The starting design was a 118-residue nanobody set against a bacterial YokE-like PH domain-containing protein. The structures and effects described here all come from a predictive model, and none was measured.

Target sequence: MAFVILQQVSSPHAKANARKTLDKPVALKYLTEYFTSDEYESLKKKFPNEVFYIWGAKLERGHQIPKMIPNKSLVLFRRGQRVFRLGAIHALFVKPELAEYLWGVDEYGETWSIVYMLSRVRDVSFPMCEVNQVIGRKSTDNWQGMTALEGESAELAIAYIKQHIGK

Starting nanobody: QVQLVESGGGLVQAGGSLRLSCVVSGSVPSNAPMGWYRQAPGKQRELVAAIASPTLIVYVDSVKGRFTISKDNAKKTVYLQMNSLKPEDTADYFCNLYNTSGGYYNVWGQGTQVTVSS

The predicted pose of the binder on its target:
């Protein structure tokens, strides 16, 4: 992995969205109209059970997309002070209509147009403060909602995660 | 200005031990994480071990149980005790200080060579 995405799932909207697509998987068959034929077939090949976990980000996060490379990016999801789930980005799309179908819109009429599908999803439980300290951040760093790591900070985060998974 | 100076590398037979030292000079946060990386010929530099606090230490799988990282804050020195050395541990070993809290630091030493003969 070359990148690690630190993702907060703490706001009321984030918790509601997680219950729909992150806490349980979504069936591909319900998403057909939101993908081209090529995209749909690619997803079927990768996910033979035709279900996957999905998360999203507001379009204002678009500058982070170059650090959210499919098959090279690990995502850590935290709720409060603990990381509760991790997964790898398999595919990433900018699809506002899909996002609106999945999660609706917020109070300003905006949706989470950057949509990504997760593979190798795993339940975990470890402190946010330890992740922060290992990667050289303030222990109380709140990840600014979403933060993408690269280089040494990504390597440190991956080593920490592997150490906790193997226990 | 911050500088890192490694020492303790050398030639050792497989199964042997070495202790690397990394002395920090200059003004840095005492809680900044520090680590050891290594680079074998023709390979990318990789993390070996890092220490963020006495109770928060990470190792890569290939060295876990054989290598121990520690820090002496009074001496501003980070150590890597390498036991049960294998030929595949042969590399240049680099000390790194990486921190983004209270200022950006990504400082590397010049390295110390470890050669493990079979």
């Amino acid at each position: 992995m070359a990148f690690v995405i630190l993702q907060q799932v703490s706001s009321p909207h984030a918790k509601a969205n997680a219950r729909k697509t992150l806490d349980k998987p979504v069936a591909l068959k319900y998403l057909t109209e939101y993908f081209t034929s090529d995209e749909y077939e690619s997803l079927k090949k990768k996910f033979p059970n035709e279900v996957f976990y999905i998360w999203g980000a507001k379009l204002e996060r678009g500058h982070q997309i170059p650090k959210m490379i499919p098959n090279k990016s690990l995502v850590l999801f935290r709720r409060g002070q603990r990381v509760f789930r991790l997964g790898a980005i398999h595919a990433l799309f900018v699809k506002p209509e899909l996002a609106e179908y999945l999660w609706g819109v917020d109070e300003y009429g905006e949706t989470w147009s950057i949509v990504y599908m997760l593979s190798r999803v795993r339940d975990v439980s470890f402190p946010m403060c330890e992740v922060n300290q290992v990667i050289g951040r303030k222990s109380t760093d709140n990840w600014q909602g979403m933060t993408a790591l690269e280089g040494e900070s990504a390597e440190l985060a991956i080593a920490y995660i592997k150490q906790h998974i193997g226990k | 200005q911050v500088q890192l100076v490694e020492s303790g590398g050398g030639l050792v037979q497989a199964g042997g031990s070495l202790r690397l030292s990394c002395v920090v000079s200059g003004s840095v946060p005492s809680n900044a994480p520090m680590g050891w990386y290594r680079q074998a010929p023709g390979k990318q530099r990789e993390l070996v071990a890092a220490i963020a606090s006495p109770t928060l230490i990470v190792y890569v799988d290939s060295v876990k149980g054989r290598f121990t990282i520690s820090k002496d804050n009074a001496k501003k020195t980070v150590y890597l005790q390498m036991n049960s050395l294998k030929p595949e541990d042969t590399a240049d070993y680099f000390c790194n200080l990486y921190n983004t809290s209270g200022g950006y630091y990504n400082v590397w030493g010049q390295g110390t060579q470890v050669t493990v003969s079979s």

Residues are numbered sequentially along each chain, not by an antibody scheme. The nanobody lay across two helical stretches of the target and an adjoining loop. In CDR2, A52, L56 and V58 covered target E130, Q133, V134, A159 and Y160, while the backbone at I57 and Y59 hydrogen-bonded to target Q163. CDR1's P33 rested on the target's loop at G136, where CDR3's T100 and S101 made backbone hydrogen bonds. Binder Y37, Y98, N106 and W108 gathered around target E152, and framework L47 touched target L156. Each new design was compared with the reference, meaning the best design up to that point.

The predicted outcome of S101->N was improved engagement of the target. This CDR3 residue kept its backbone hydrogen bond to target G136 and its contact with R137, and now also touched K138. Wider coverage of the loop may account for the gain. This design became the reference.

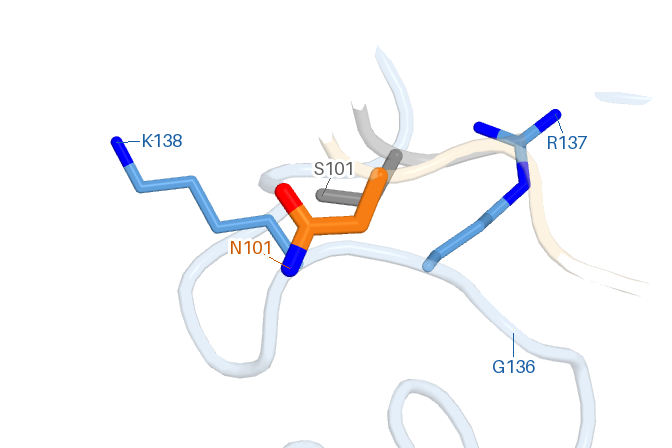
S101->N beside target G136, R137 and K138, with the old side chain gray, the new one orange and target residues blue. The close-ups each come from a single predicted structure, whose polar contacts are dashed; the discussion ignores those that don't recur across predictions.

The model indicated that V58->I/N106->P greatly weakened the interface. In CDR2, I58 kept target V134, A159 and Y160 but lost Q163, which valine touched in the reference. In CDR3, proline could not replace N106's hydrogen bond to target E152. Binder Y98 also shifted from target I135 and S153 to L156, and T100 lost a hydrogen bond to G136. Proline may have distorted CDR3, but this design alone could not separate the two mutations.

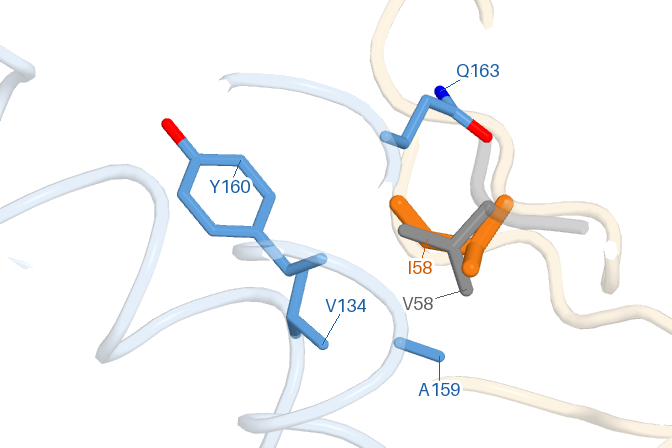
V58->I with target V134, A159, Y160 and Q163.

The N31->I design had lower predicted affinity than the reference. Neither side chain at this CDR1 position made steady contact with the target, so the contacts did not explain the loss.

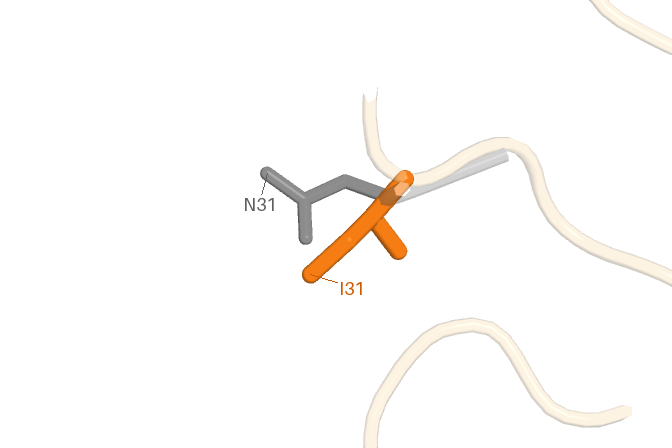
N31->I, with no target residue near enough to draw.

Following V58->I alone, the nanobody was predicted to bind about as strongly as before. Isoleucine again kept target V134, A159 and Y160 and lost Q163, while binder L47 picked up target E155. This largely hydrophobic patch apparently tolerated one extra carbon, which pointed to N106->P, alone or in combination, as the cause of the earlier large loss. The reference kept valine.

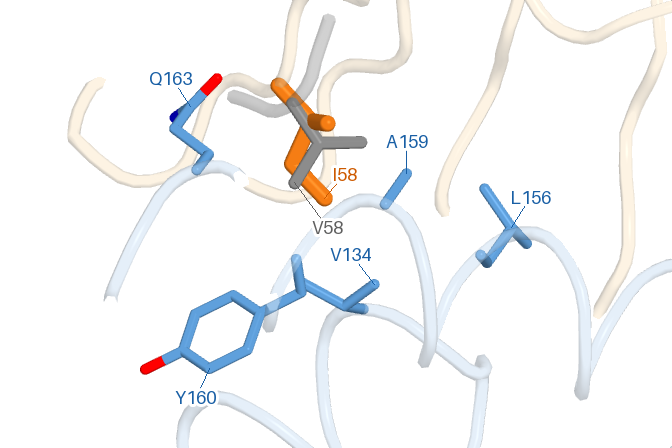
V58->I with target V134, L156, A159, Y160 and Q163.

The modelled affinity of V58->K came out far behind the reference. The model could no longer place the nanobody with confidence, so there were no reliable new contacts to read. A long, charged side chain probably fitted poorly where valine had nestled against target V134, A159 and Y160.

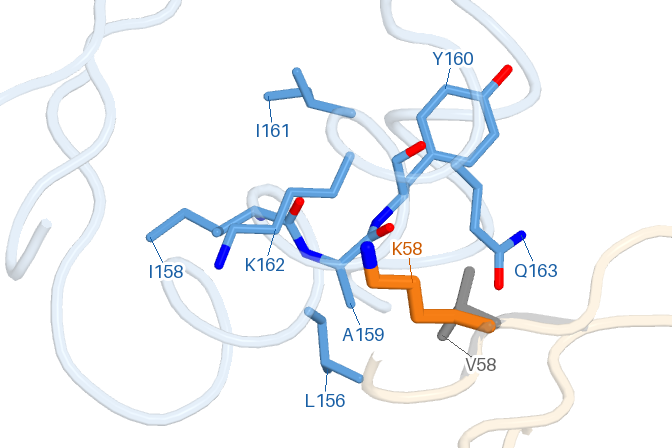
V58->K laid onto the earlier design's pose, among target L156 and I158 through Q163.

For V58->W, the computed outcome was a large loss of engagement. The binding arrangement was again uncertain. Tryptophan is hydrophobic but much bulkier than valine or isoleucine, which suggested that this patch between the target's helices restricted size as well as charge.

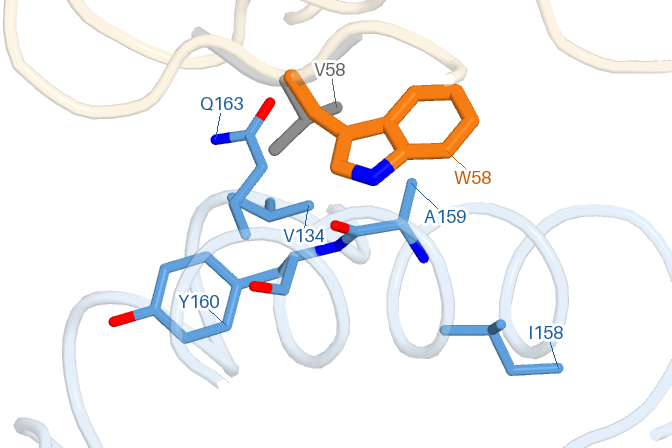
V58->W laid onto the earlier design's pose, near target V134, I158, A159, Y160 and Q163.

According to the model, Y98->F weakened the interface. Without its hydroxyl, this CDR3 ring still touched target I135 and E152 but no longer S153. Binder A52 also lost target Q133, while L47 gained E155. The hydroxyl may have helped seat the ring beside the polar S153, although it had shown no hydrogen bond.

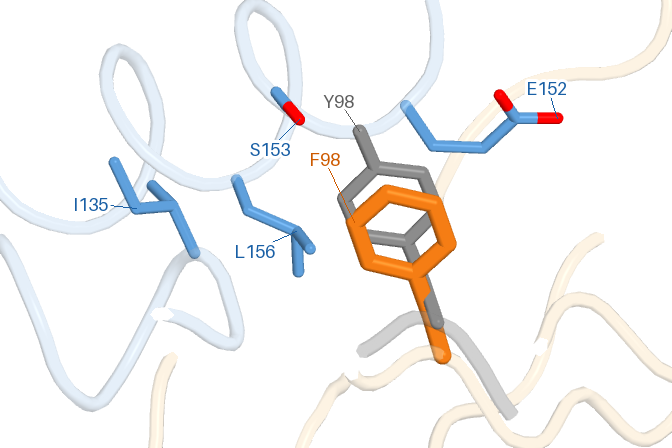
Y98->F with target I135, E152, S153 and L156.

Predicted affinity for N106->S was lower than for the reference. Asparagine had hydrogen-bonded to target E152, whereas the shorter serine made no steady contact. Binder N101 also traded its backbone bond with target G136 for a bond to the backbone of K138. Both replacements at 106 had lost the E152 bond, suggesting that a donor long enough to reach the carboxylate mattered.

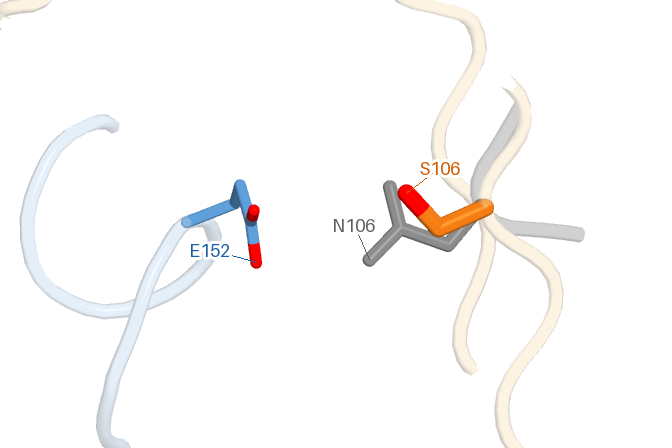
N106->S with target E152.

After A50->W, the nanobody was expected to bind far more weakly. This CDR2 alanine had only grazed target L156, and with tryptophan the model found no dependable arrangement. The light contact evidently did not signal a cavity to fill, and the large ring probably crowded the target's helix.

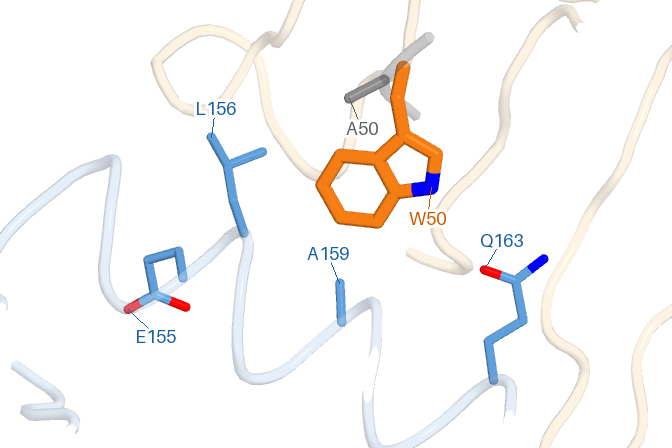
A50->W with target E155, L156, A159 and Q163.

The predicted affinity of N101->Y came out about even with the reference. Tyrosine kept the backbone bond to target G136 and the contacts with R137 and K138. A much larger side chain thus fitted beside this loop without apparent benefit, and asparagine stayed.

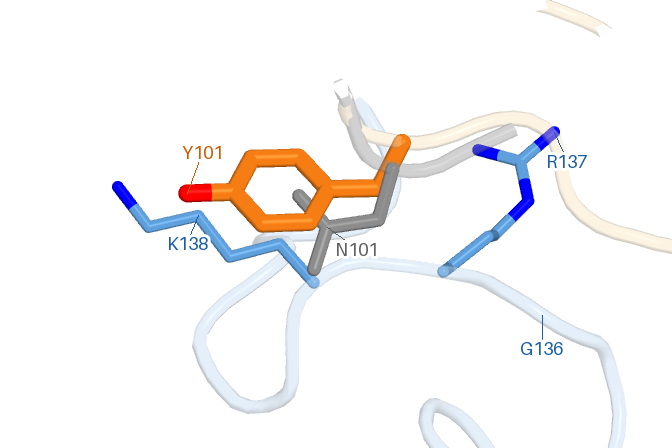
N101->Y with target G136, R137 and K138.

The modelled outcome of Y98->T was little change in engagement. Threonine gave up target I135, E152 and S153 and touched L156 instead, while binder L47 gained E155. Neither the ring nor the S153 contact therefore seemed essential, and the contacts left it unclear why threonine fared better than phenylalanine. The reference kept tyrosine.

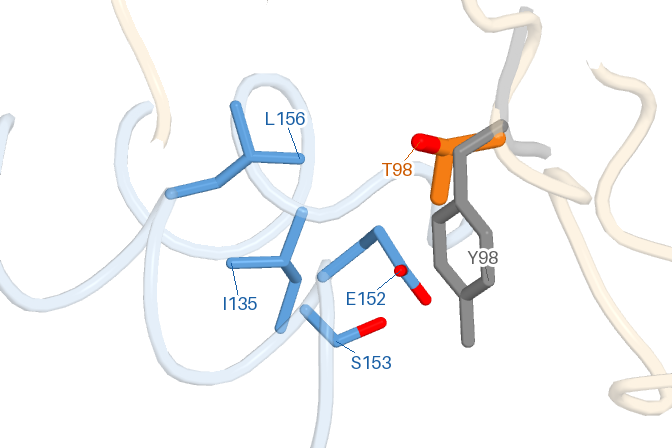
Y98->T with target I135, E152, S153 and L156.

The model had P33->T strengthening the interface. In CDR1, proline had simply rested on target G136. Threonine hydrogen-bonded to the backbone of target Q133 and V134 and touched L156, and binder L47 gained E155. Unlike proline, threonine can donate hydrogen bonds, which plausibly suited the free carbonyls at the end of a helix, and its methyl group offers a small hydrophobic surface. This design became the reference, carrying S101->N with it.

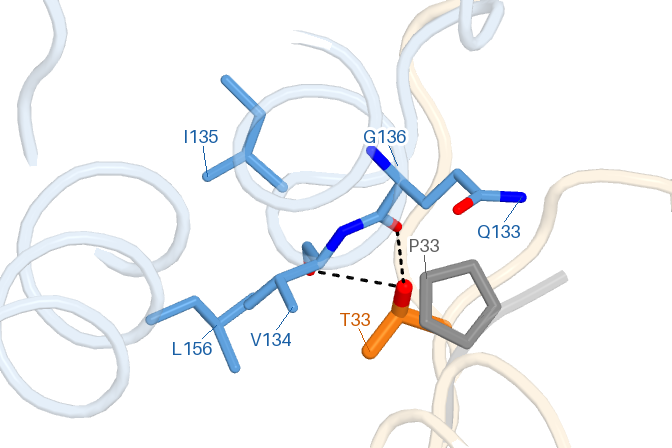
P33->T with target Q133, V134, I135, G136 and L156.

The L56->R design had far lower predicted affinity than the reference. This CDR2 leucine had lain across target E130, Q133, V134 and Y160, and with arginine the model could not settle on a trustworthy placement. Despite the nearby acidic E130, the site seemed to need hydrophobic cover for V134 and Y160 more than a complementary charge.

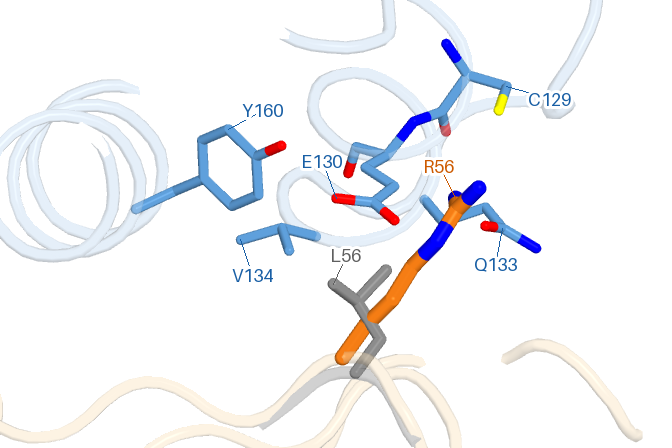
L56->R laid onto the earlier design's pose, near target C129, E130, Q133, V134 and Y160.

Following A50->N/N99->Y, predicted binding was far weaker. N50 pressed more fully against target L156, while Y99 in CDR3 only brushed G136, as asparagine had. Binder T33 lost its bond to target Q133 and its contact with L156, and N101 lost R137. New contacts from binder N31 and T33 to target G136 evidently did not compensate. A larger, polar residue at 50 may have displaced T33, but neither mutation was tested alone.

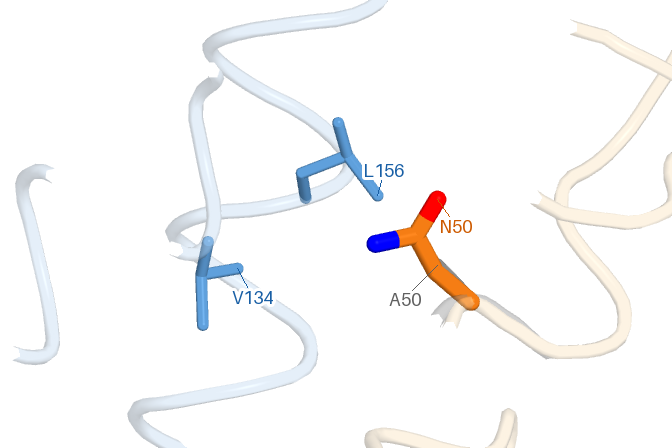
A50->N with target V134 and L156.

The computed affinity of T100->S came out roughly level with the reference. Serine kept this CDR3 position's backbone bond to target G136 and added hydrogen bonds to R137 and the backbone of I135. Binder N101 gained a bond to target D141 but lost K138. Extra hydrogen bonds at a loop may do little more than replace bonds to water, and threonine was retained.

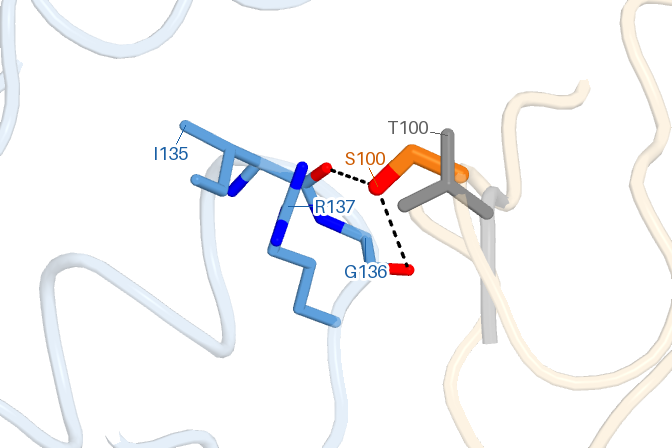
T100->S with target I135, G136 and R137.

The predicted outcome of I57->T/N99->S was better engagement. T57 kept the CDR2 backbone bond to target Q163, and S99, like asparagine, only skimmed G136. Binder N101 lost its contact with target R137. The contacts did not explain the gain, and neither mutation could be credited separately. Both were carried into the new reference.

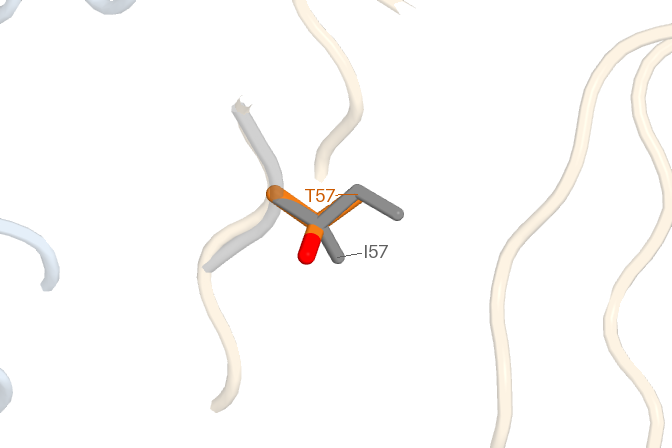
I57->T, with no target residue near enough to draw.

In the model, N101->A left the interface about as strong as before. Asparagine in this reference touched only target K138, whereas alanine touched R137 and K138 and made the backbone bond to G136. Asparagine, tyrosine and alanine had all reached K138, which the starting serine had not, so the amide itself seemed dispensable. The reference was unchanged.

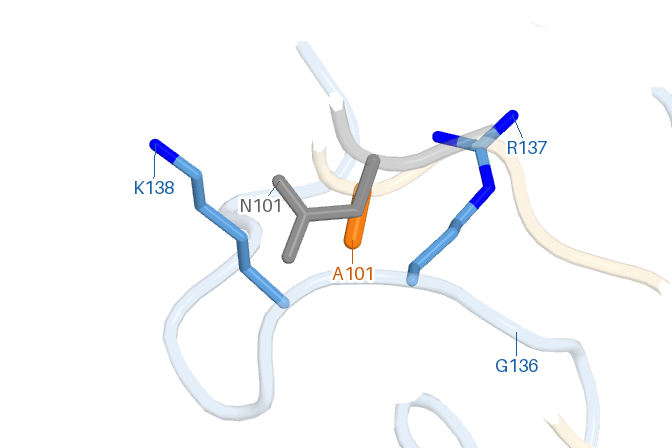
N101->A with target G136, R137 and K138.

Made on this newer reference, N31->I had similar predicted affinity. Asparagine now lay lightly against target G136 and R137, and isoleucine made fuller contact with R137 and K138. That contact may have offset whatever the same mutation had cost earlier, but it brought no gain and was not kept.

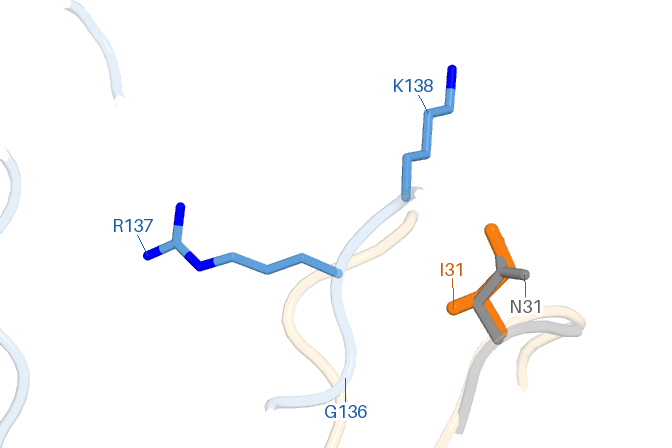
N31->I with target G136, R137 and K138.

The best design overall was P33->T/I57->T/N99->S/S101->N. Its predicted binding was far better than that of the starting design, and its interface was modelled with confidence.

Final nanobody: QVQLVESGGGLVQAGGSLRLSCVVSGSVPSNATMGWYRQAPGKQRELVAAIASPTLTVYVDSVKGRFTISKDNAKKTVYLQMNSLKPEDTADYFCNLYSTNGGYYNVWGQGTQVTVSS

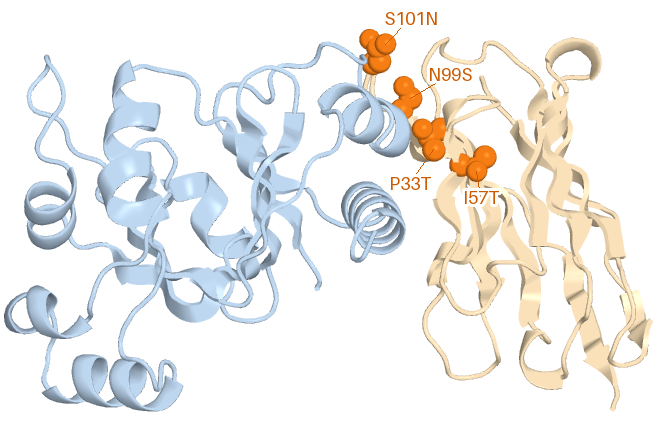
The whole final complex, with the target pale blue, the binder pale orange and side chains that differ from the start as orange spheres.

Against this target, the predictions favored compact hydrophobic side chains over V134, A159 and Y160: leucine at binder position 56, and valine or isoleucine at 58. They favored threonine at 33, hydrogen-bonding to the backbone of target Q133 and V134, and asparagine at 106, reaching target E152. Alanine remained the best-supported choice at 50, beside target L156. Binder Y37, L47 and W108 also contributed contacts, but were never varied.

Backbone hydrogen bonds held target Q163 from binder positions 57 and 59, and target G136 from position 100. Side chains had more freedom near that loop, with threonine or serine serving at 100 and asparagine, tyrosine or alanine at 101. Tyrosine or threonine served at 98, and T57 and S99 were favored as a pair.

The predictions argued against positive charge at 56 or 58, tryptophan at 50 or 58, phenylalanine at 98, and replacements at 106 that lose target E152. They also disfavored A50->N combined with N99->Y, and gave no reason to put isoleucine at 31.